Designing an antibody Fv against a bacterial diphosphokinase

The target is bacterial 2-amino-4-hydroxy-6-hydroxymethyldihydropteridine diphosphokinase, an enzyme of folate synthesis. The site lies mainly on helices and a connecting loop near its C-terminus, where acidic and small hydrophobic residues cluster.

Target sequence: MRAVLSIGSNMEDRRALLQTVFDEFAAETVAASPVFATPPWGVTDQDEFLNAVLIVDVECTPLELLRRGQKLEEAAERVRVRHWGPRTLDVDIVQIDGVTSDDPELTLPHPYAHERAFVLVPWLAADEHARLNGTPVRELIAGLDEDEVAAVKEVG

Starting Fv: VH: QVQLQQSGAELVRPGTSVKMSCKAAGYNFTSFPMGWIKQRPGHGLEWIGDIYMHIGLTNYNEKFKVKATLTADTSSVTAYMQLSSLTSEDSAIYYCTRKDEDKKGYWGQGTLVTVSA VL: DIVMTQSPSSLAMSVGQKVTLSCKSSQSLFYSQRNNNKLAWYQQKPGQSPKMLVYFATNRYSGVPDRFIGSGSGTDFTLTISSVQAEDLADYFCQQRLKRPKTFGAGTKLELK

A model of the two together, with the target as the first chain:
Amino acid sequence: MRAVLSIGSNMEDRRALLQTVFDEFAAETVAASPVFATPPWGVTDQDEFLNAVLIVDVECTPLELLRRGQKLEEAAERVRVRHWGPRTLDVDIVQIDGVTSDDPELTLPHPYAHERAFVLVPWLAADEHARLNGTPVRELIAGLDEDEVAAVKEVG
Amino acid sequence: QVQLQQSGAELVRPGTSVKMSCKAAGYNFTSFPMGWIKQRPGHGLEWIGDIYMHIGLTNYNEKFKVKATLTADTSSVTAYMQLSSLTSEDSAIYYCTRKDEDKKGYWGQGTLVTVSA
Amino acid sequence: DIVMTQSPSSLAMSVGQKVTLSCKSSQSLFYSQRNNNKLAWYQQKPGQSPKMLVYFATNRYSGVPDRFIGSGSGTDFTLTISSVQAEDLADYFCQQRLKRPKTFGAGTKLELK
């Protein structure tokens, strides 16, 4: 099955944490975005969030895919160097082609992806023809506030 | 410092097309969209459209959707606007403009287009 | 489209006087997610391109003199020049940046008496 994963990290070792996800799915990755940064809202001395998107072909169930992401999130928690900070790594399933789900544990398509520049901008970078539940991602981005879109910057 | 450098004045005939450029001096590639503005004496400022240069996503004022075409070349950090089927109503100064990360709004010096039979 | 209405269309003032320019929008410019208003003010001197004075309705851009004060919210906005100087003779435009097309007001021309 083909899935779109949105990954993010807000810890000091953020690139290394995102790399664990890239490495886990390396053999299954159809396309990956560059890494993008988003400044923390309202706080200028906090670390930037890093985000990326992976498009993967996997031979597992939707729930098994969720558990693979959760294992990466759990592993990131075990190496956490700060005792404060709500999360170290997020691995979200945005969409699975041909699958819808109202399961509260695994709602598909992701209910908020359509309004999140940090999901949509990297996704478009990974796939210029990207569609969220039939709607072109380009159209979703065009409907977002210009400052929100501009805040999502590719980092080298 | 960031500066937007626009191509020179154009004197053109009705019914032709013109393509003007807007180049960021000092390399200022950014995720903010490049906007295009028309100014005629006595008619104020009209927003034509904008382009997110890094992804090529264009947005147009419906009034200009047929008249103007926005493109970009990320390798040269240059935005372009082509105006088609020119009439005397297209005689104006055309500006490119964008914000940077410090919220400063930069404007090019303008490109004067004169459509004359 | 969001219609921007500026008043007055022109104003003649003496150096040192306080000037108040009005800008009204046909729809609220309040962006609740970031708690700001998507309004900008621009100054344009003869023969020059516009220059930004104020962003998000109230934030003065760095290097803009303290006498330029943006205020207001929702649909009603004001640019105040607390003590007009000779170099402030210009056209002043507001622009909404909330929704495309990102429309401008018709402008206010500021002149010296």

All structures and binding effects here come from computation, not experiment. Numbering is sequential along each chain, and antibody residues are marked heavy or light. Each variant is made from, and compared with, the baseline, meaning the best design so far.

What happens when heavy p.Gly56Val is paired with light p.Tyr31Arg? The predicted effect is strongly negative. Light Tyr31, in CDR-L1, rests against target Asp145 and Glu148 and hydrogen-bonds to the latter. Arginine forms a salt bridge with Asp145 but loses Glu148, while heavy Val56, in CDR-H2, loses glycine's faint contact with target Arg138. Either mutation could be responsible.

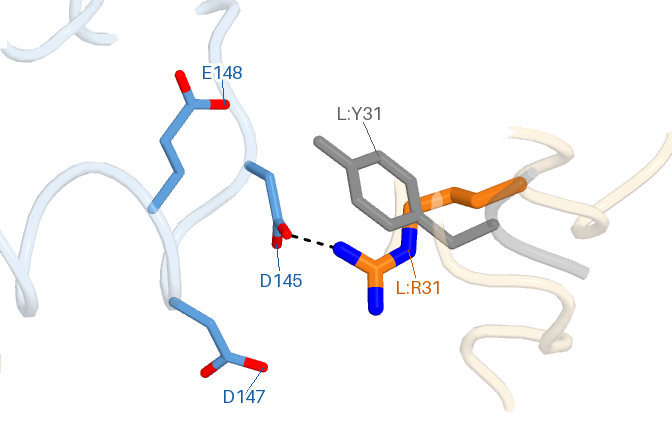
Light p.Tyr31Arg beside target Asp145, Asp147 and Glu148, with the old side chain gray, the new one orange and target residues blue. The close-ups each come from a single predicted structure, whose polar contacts are dashed; a bond that most other predictions lack is treated as absent in the text.

How does heavy p.Glu101Asp, in CDR-H3, fare? Predicted binding is essentially unchanged, and the baseline stays. The shorter acid no longer packs against target Lys153 but keeps the salt bridge, suggesting that the packing matters little.

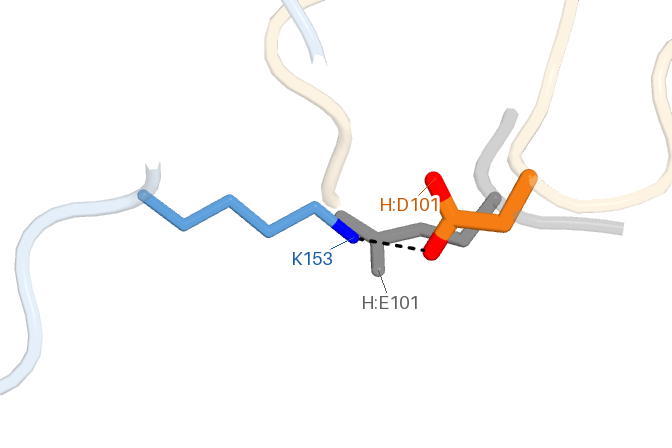
Heavy p.Glu101Asp beside target Lys153.

What about heavy p.Pro33Ala and p.Ile55Pro with light p.Arg97Gln? This variant scores far below the baseline, with no reliable pose. In the baseline, heavy Pro33 (CDR-H1) lies against target Glu146, which pairs with light Arg97 (CDR-L3). Heavy Ile55 (CDR-H2) touches target Leu124 and makes a backbone hydrogen bond to Arg138. Lost charge pairing or altered loop shape could each contribute.

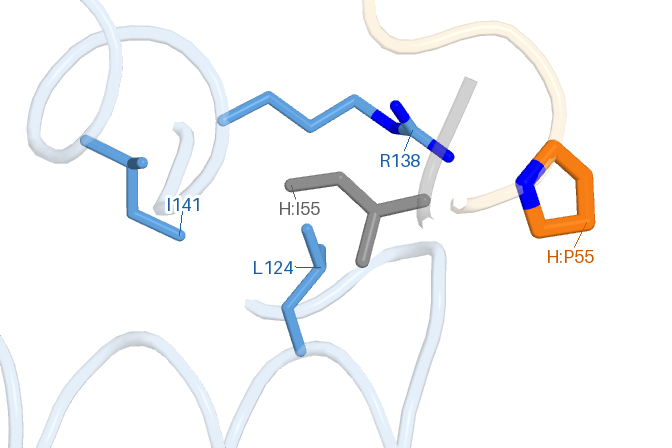
Heavy p.Ile55Pro overlaid on the baseline pose, near target Leu124, Arg138 and Ile141.

How do heavy p.Pro33Gly and light p.Tyr31Ala affect binding? A large loss is predicted, and the model cannot place the antibody with confidence. Both mutations remove rings that sit against the target's acidic stretch, and glycine may also loosen CDR-H1.

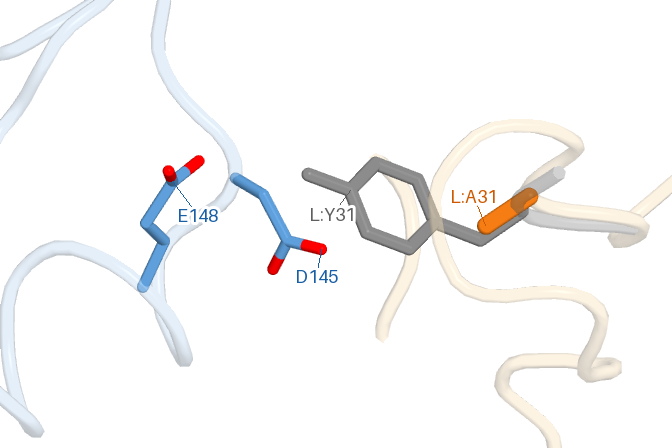
Light p.Tyr31Ala with target Asp145 and Glu148.

What follows from light p.Tyr31Gln with p.Gln33Val? The pair is expected to reduce affinity. Light Gln31 only grazes target Asp145 and does not reproduce tyrosine's hydrogen bond to Glu148. Light position 33 is marginal before and after, so the missing tyrosine is the likelier cause.

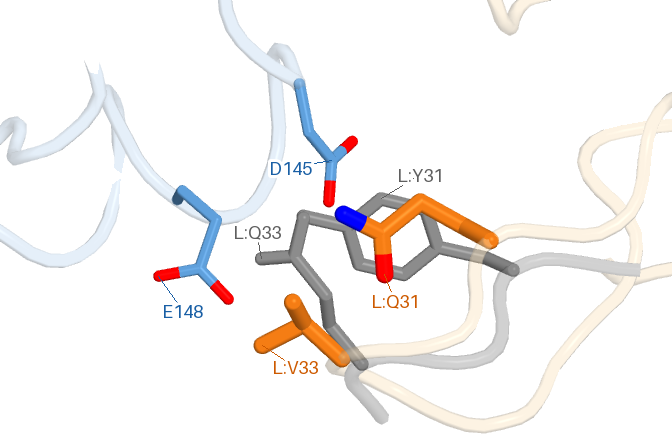
Light p.Tyr31Gln and p.Gln33Val near target Asp145 and Glu148.

Where do heavy p.Pro33Ala, p.His54Phe and p.Glu101Asp leave the design? It is expected to be a much weaker binder, and its pose is uncertain. Heavy Asp101 is neutral alone, and heavy His54, in CDR-H2, has no lasting contact. Suspicion falls on losing heavy Pro33 from against target Glu146, although the new phenylalanine cannot be excluded.

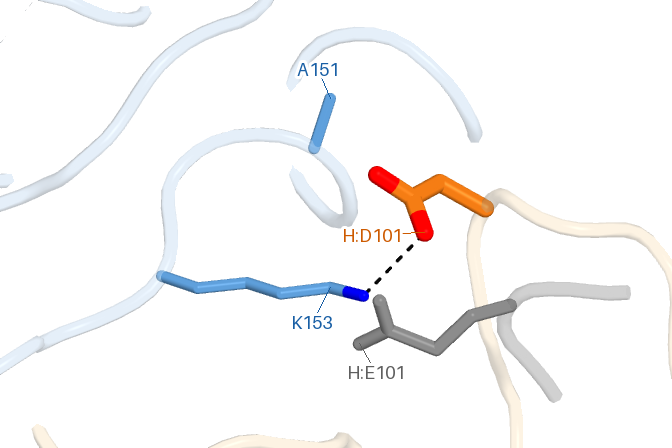
Heavy p.Glu101Asp with target Ala151 and Lys153.

What is the effect of heavy p.Phe32Tyr, p.Tyr52Asp and p.Ile55Met? It is predicted to be strongly negative, with no dependable pose. In the baseline, heavy Phe32 (CDR-H1) contacts target Asp147 and Ala150, and heavy Tyr52 (CDR-H2) covers Val149. Aspartate would put a charge by that hydrophobic residue on an already acidic surface, a plausible cause that is not tested alone.

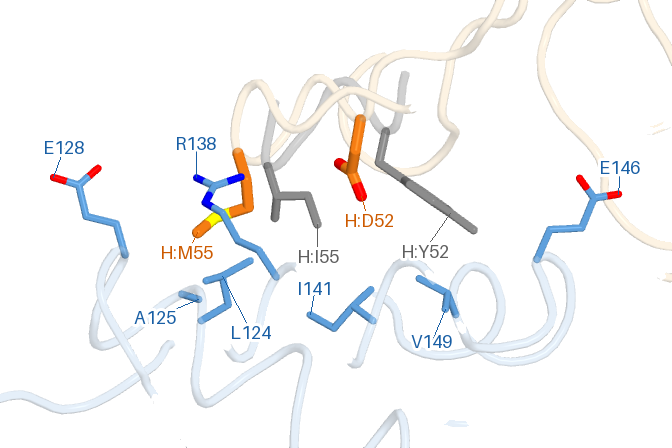
Heavy p.Ile55Met and p.Tyr52Asp overlaid on the baseline pose, near target Leu124, Arg138, Glu146 and Val149.

How does light p.Gln33Leu with p.Arg34Trp compare? It scores below the baseline. Light Trp34 keeps arginine's packing against target Trp41 and Glu148 and adds Gly42, but cannot form the salt bridge to Glu148. Light Leu33 remains peripheral, so the added bulk seems a poor trade for the charge.

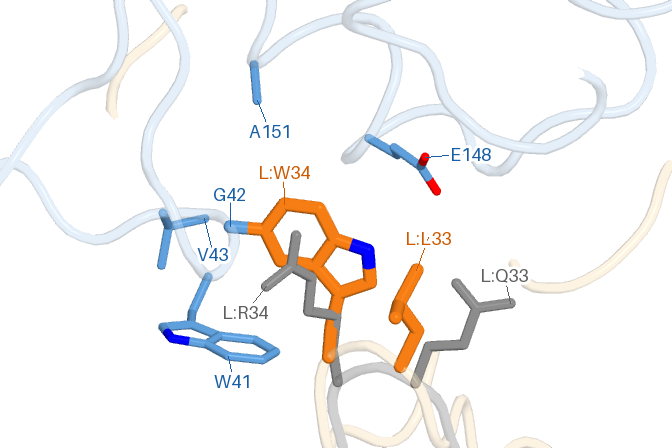
Light p.Arg34Trp and p.Gln33Leu near target Trp41, Gly42 and Glu148.

What does light p.Tyr31Ile do alone? It gives a predicted loss. Isoleucine only brushes target Asp145 and has no hydroxyl to offer Glu148. Hydrophobicity apparently cannot replace tyrosine's reach and hydrogen bond.

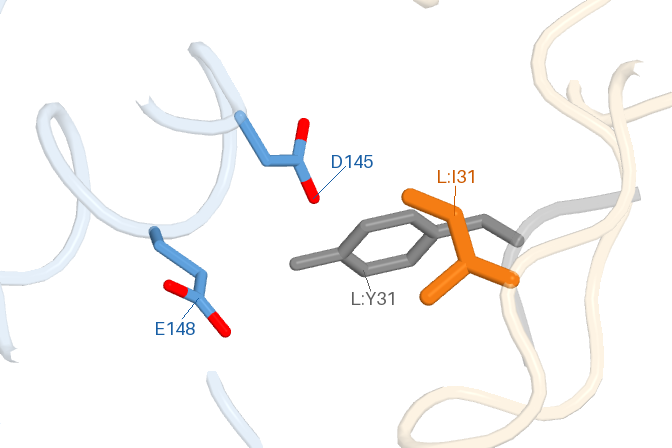
Light p.Tyr31Ile beside target Asp145 and Glu148.

How does heavy p.Tyr52Lys with light p.Tyr31Ser turn out? Affinity is expected to fall sharply, and no convincing pose emerges. Lysine might seem suited to an acidic site, but it replaces a ring lying on nonpolar target Val149. Serine keeps a hydroxyl, though probably too far from target Glu148.

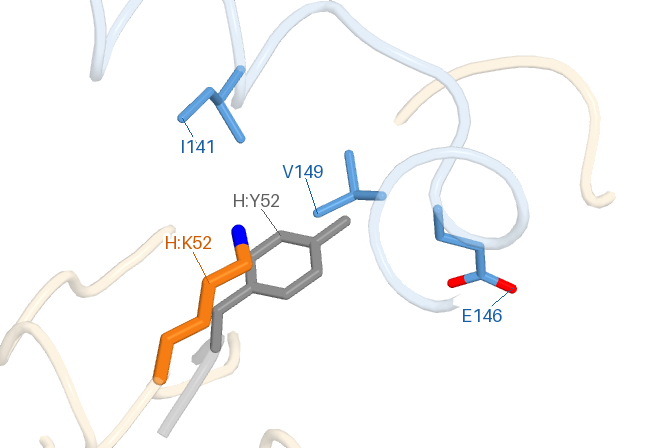
Heavy p.Tyr52Lys overlaid on the baseline pose, near target Ile141, Glu146 and Val149.

What comes of heavy p.Leu57Val, in CDR-H2? The predicted effect is positive, and this variant becomes the baseline. Valine keeps leucine's contacts with target Arg138 and Ala142 while losing Ile141. Heavy Asn59 now meets target Ala142, and light Arg100 gains a hydrogen bond to the backbone of target Leu144. The smaller side chain may let neighboring residues settle closer.

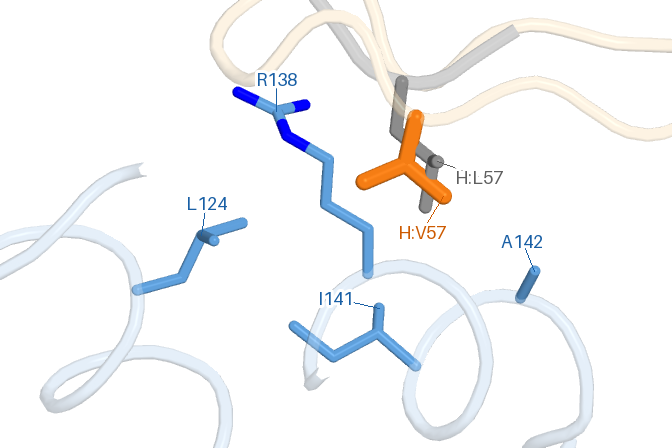
Heavy p.Leu57Val among target Leu124, Arg138, Ile141 and Ala142.

What do heavy p.Phe29Asp, p.His54Gln and p.Asp102Ser do together? They are expected to enhance affinity, and all are carried forward. In CDR-H1, heavy Asp29 forms a salt bridge with target Lys153, where phenylalanine had no stable contact. The other positions make no persistent contact before or after. The bridge is the visible explanation, though removing an acid from CDR-H3 might also help against this acidic site.

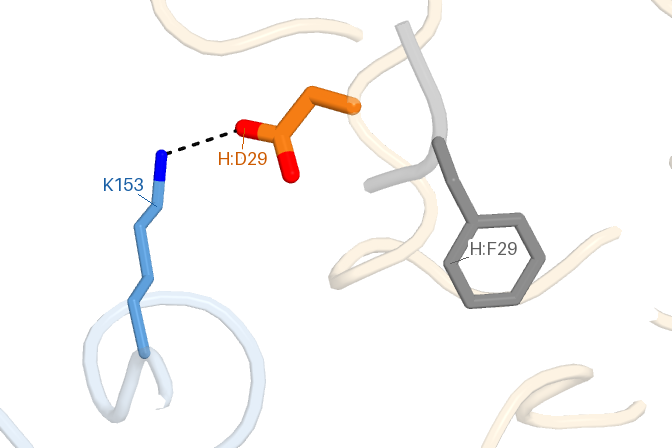
Heavy p.Phe29Asp beside target Lys153, with the preceding binder laid onto this variant's pose.

How do heavy p.Phe32His and p.Ile55Asn perform? They bring a predicted gain and join the baseline. Histidine keeps the contact with target Ala150, while asparagine keeps Leu124 and the backbone hydrogen bond to Arg138 but loses Ile141. Heavy Ser31 gains a hydrogen bond to the backbone of target Ala150, and light Phe56 packs against Asp147. However, salt bridges from heavy Lys99 to target Glu146 and heavy Lys103 to Asp147 disappear, so the contacts do not clearly explain the gain.

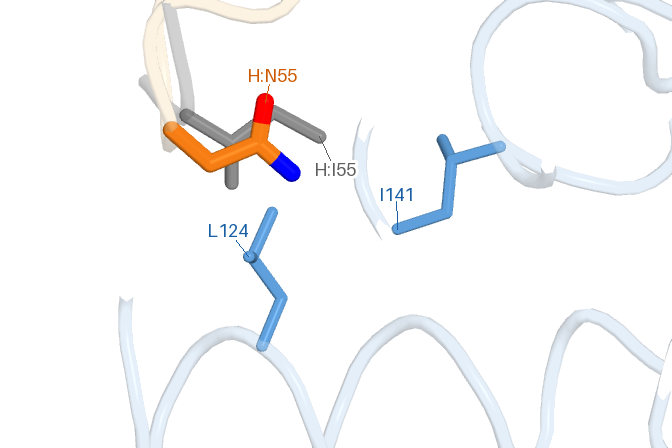
Heavy p.Ile55Asn beside target Leu124 and Ile141.

What happens with heavy p.His32Ile and p.Gln54Met? The variant scores level with the baseline and is not kept. Methionine reaches target Val121, and heavy Asp29 packs against Lys153. Meanwhile, isoleucine only skims target Ala150, and heavy Pro33 loses Glu146. These changes may cancel out.

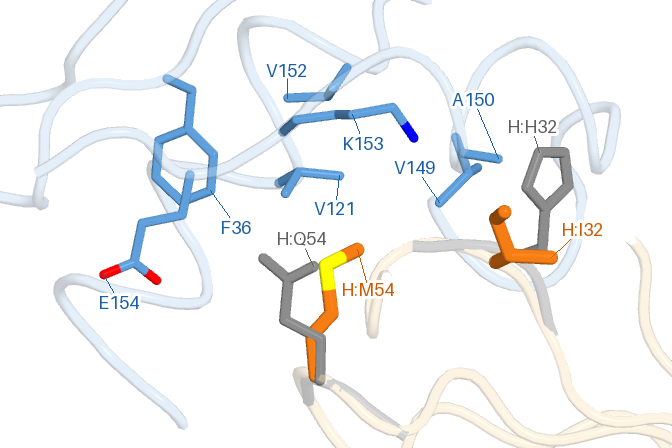
Heavy p.Gln54Met and p.His32Ile near target Val121, Ala150 and Lys153.

What does light p.Tyr31Gly do? A much weaker binder is expected. Glycine loses tyrosine's packing on target Asp145 and Glu148, along with the hydrogen bond. Light Gln33 picks up contact with Glu148, apparently too little to compensate.

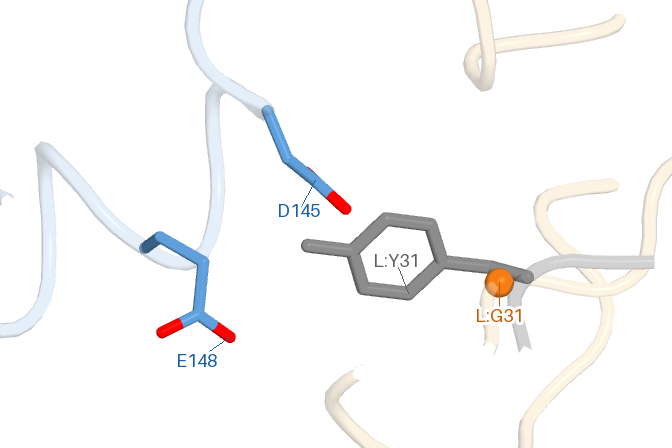
Light p.Tyr31Gly near target Asp145 and Glu148.

How does light p.Arg100Trp, in CDR-L3, compare? It scores far below the baseline and has no trustworthy pose. Arginine hydrogen-bonds to the backbone of target Ala142 and Leu144. Tryptophan's rigid, bulky ring probably cannot reproduce those bonds, and the positive charge is lost too.

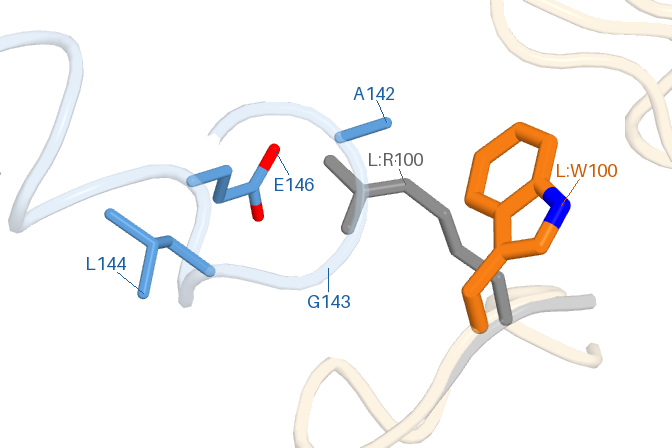
Light p.Arg100Trp overlaid on the baseline pose, near target Ala142, Gly143, Leu144 and Glu146.

The best design overall carries heavy p.Phe29Asp, p.Phe32His, p.His54Gln, p.Ile55Asn, p.Leu57Val and p.Asp102Ser, with the light chain unchanged. It is expected to be a much stronger binder than the starting Fv, and its interface is modelled with confidence.

Final Fv: VH: QVQLQQSGAELVRPGTSVKMSCKAAGYNDTSHPMGWIKQRPGHGLEWIGDIYMQNGVTNYNEKFKVKATLTADTSSVTAYMQLSSLTSEDSAIYYCTRKDESKKGYWGQGTLVTVSA VL: DIVMTQSPSSLAMSVGQKVTLSCKSSQSLFYSQRNNNKLAWYQQKPGQSPKMLVYFATNRYSGVPDRFIGSGSGTDFTLTISSVQAEDLADYFCQQRLKRPKTFGAGTKLELK

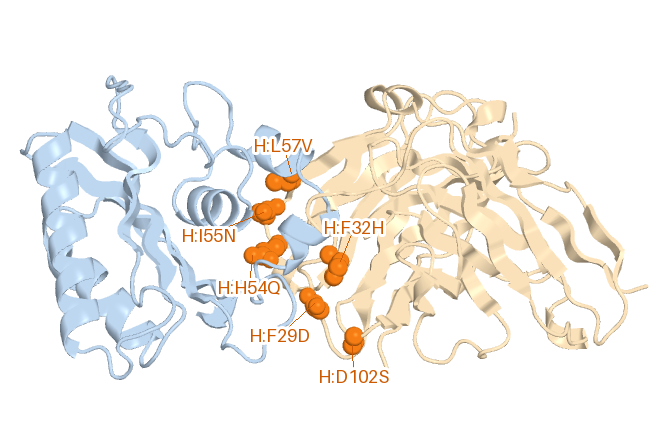
The final complex, with the target pale blue, the binder pale orange and side chains that differ from the start as orange spheres.

The predictions favor positive charges facing the target's acidic stretch: light Lys38 at Asp145 and Asp147, light Arg97 and Lys102 at Glu146, heavy Lys99 at Asp147, and light Arg34 at Glu148. Most of these are not tested alone. Single mutations give firmer support to light Tyr31, with its ring and hydroxyl at target Asp145 and Glu148, and to light Arg100, which donates hydrogen bonds to the target backbone.

On the heavy chain, the predictions favor compact valine at position 57 and, on evidence from combined mutations, Asp29 facing target Lys153, His32 against Ala150 and Asn55 by Leu124. Either acid serves at heavy position 101. The changes to avoid are replacing light Tyr31 and swapping light Arg34 or Arg100 for tryptophan. Shrinking heavy Pro33 or putting a charge in place of heavy Tyr52 also looks risky, although each appears only alongside other mutations.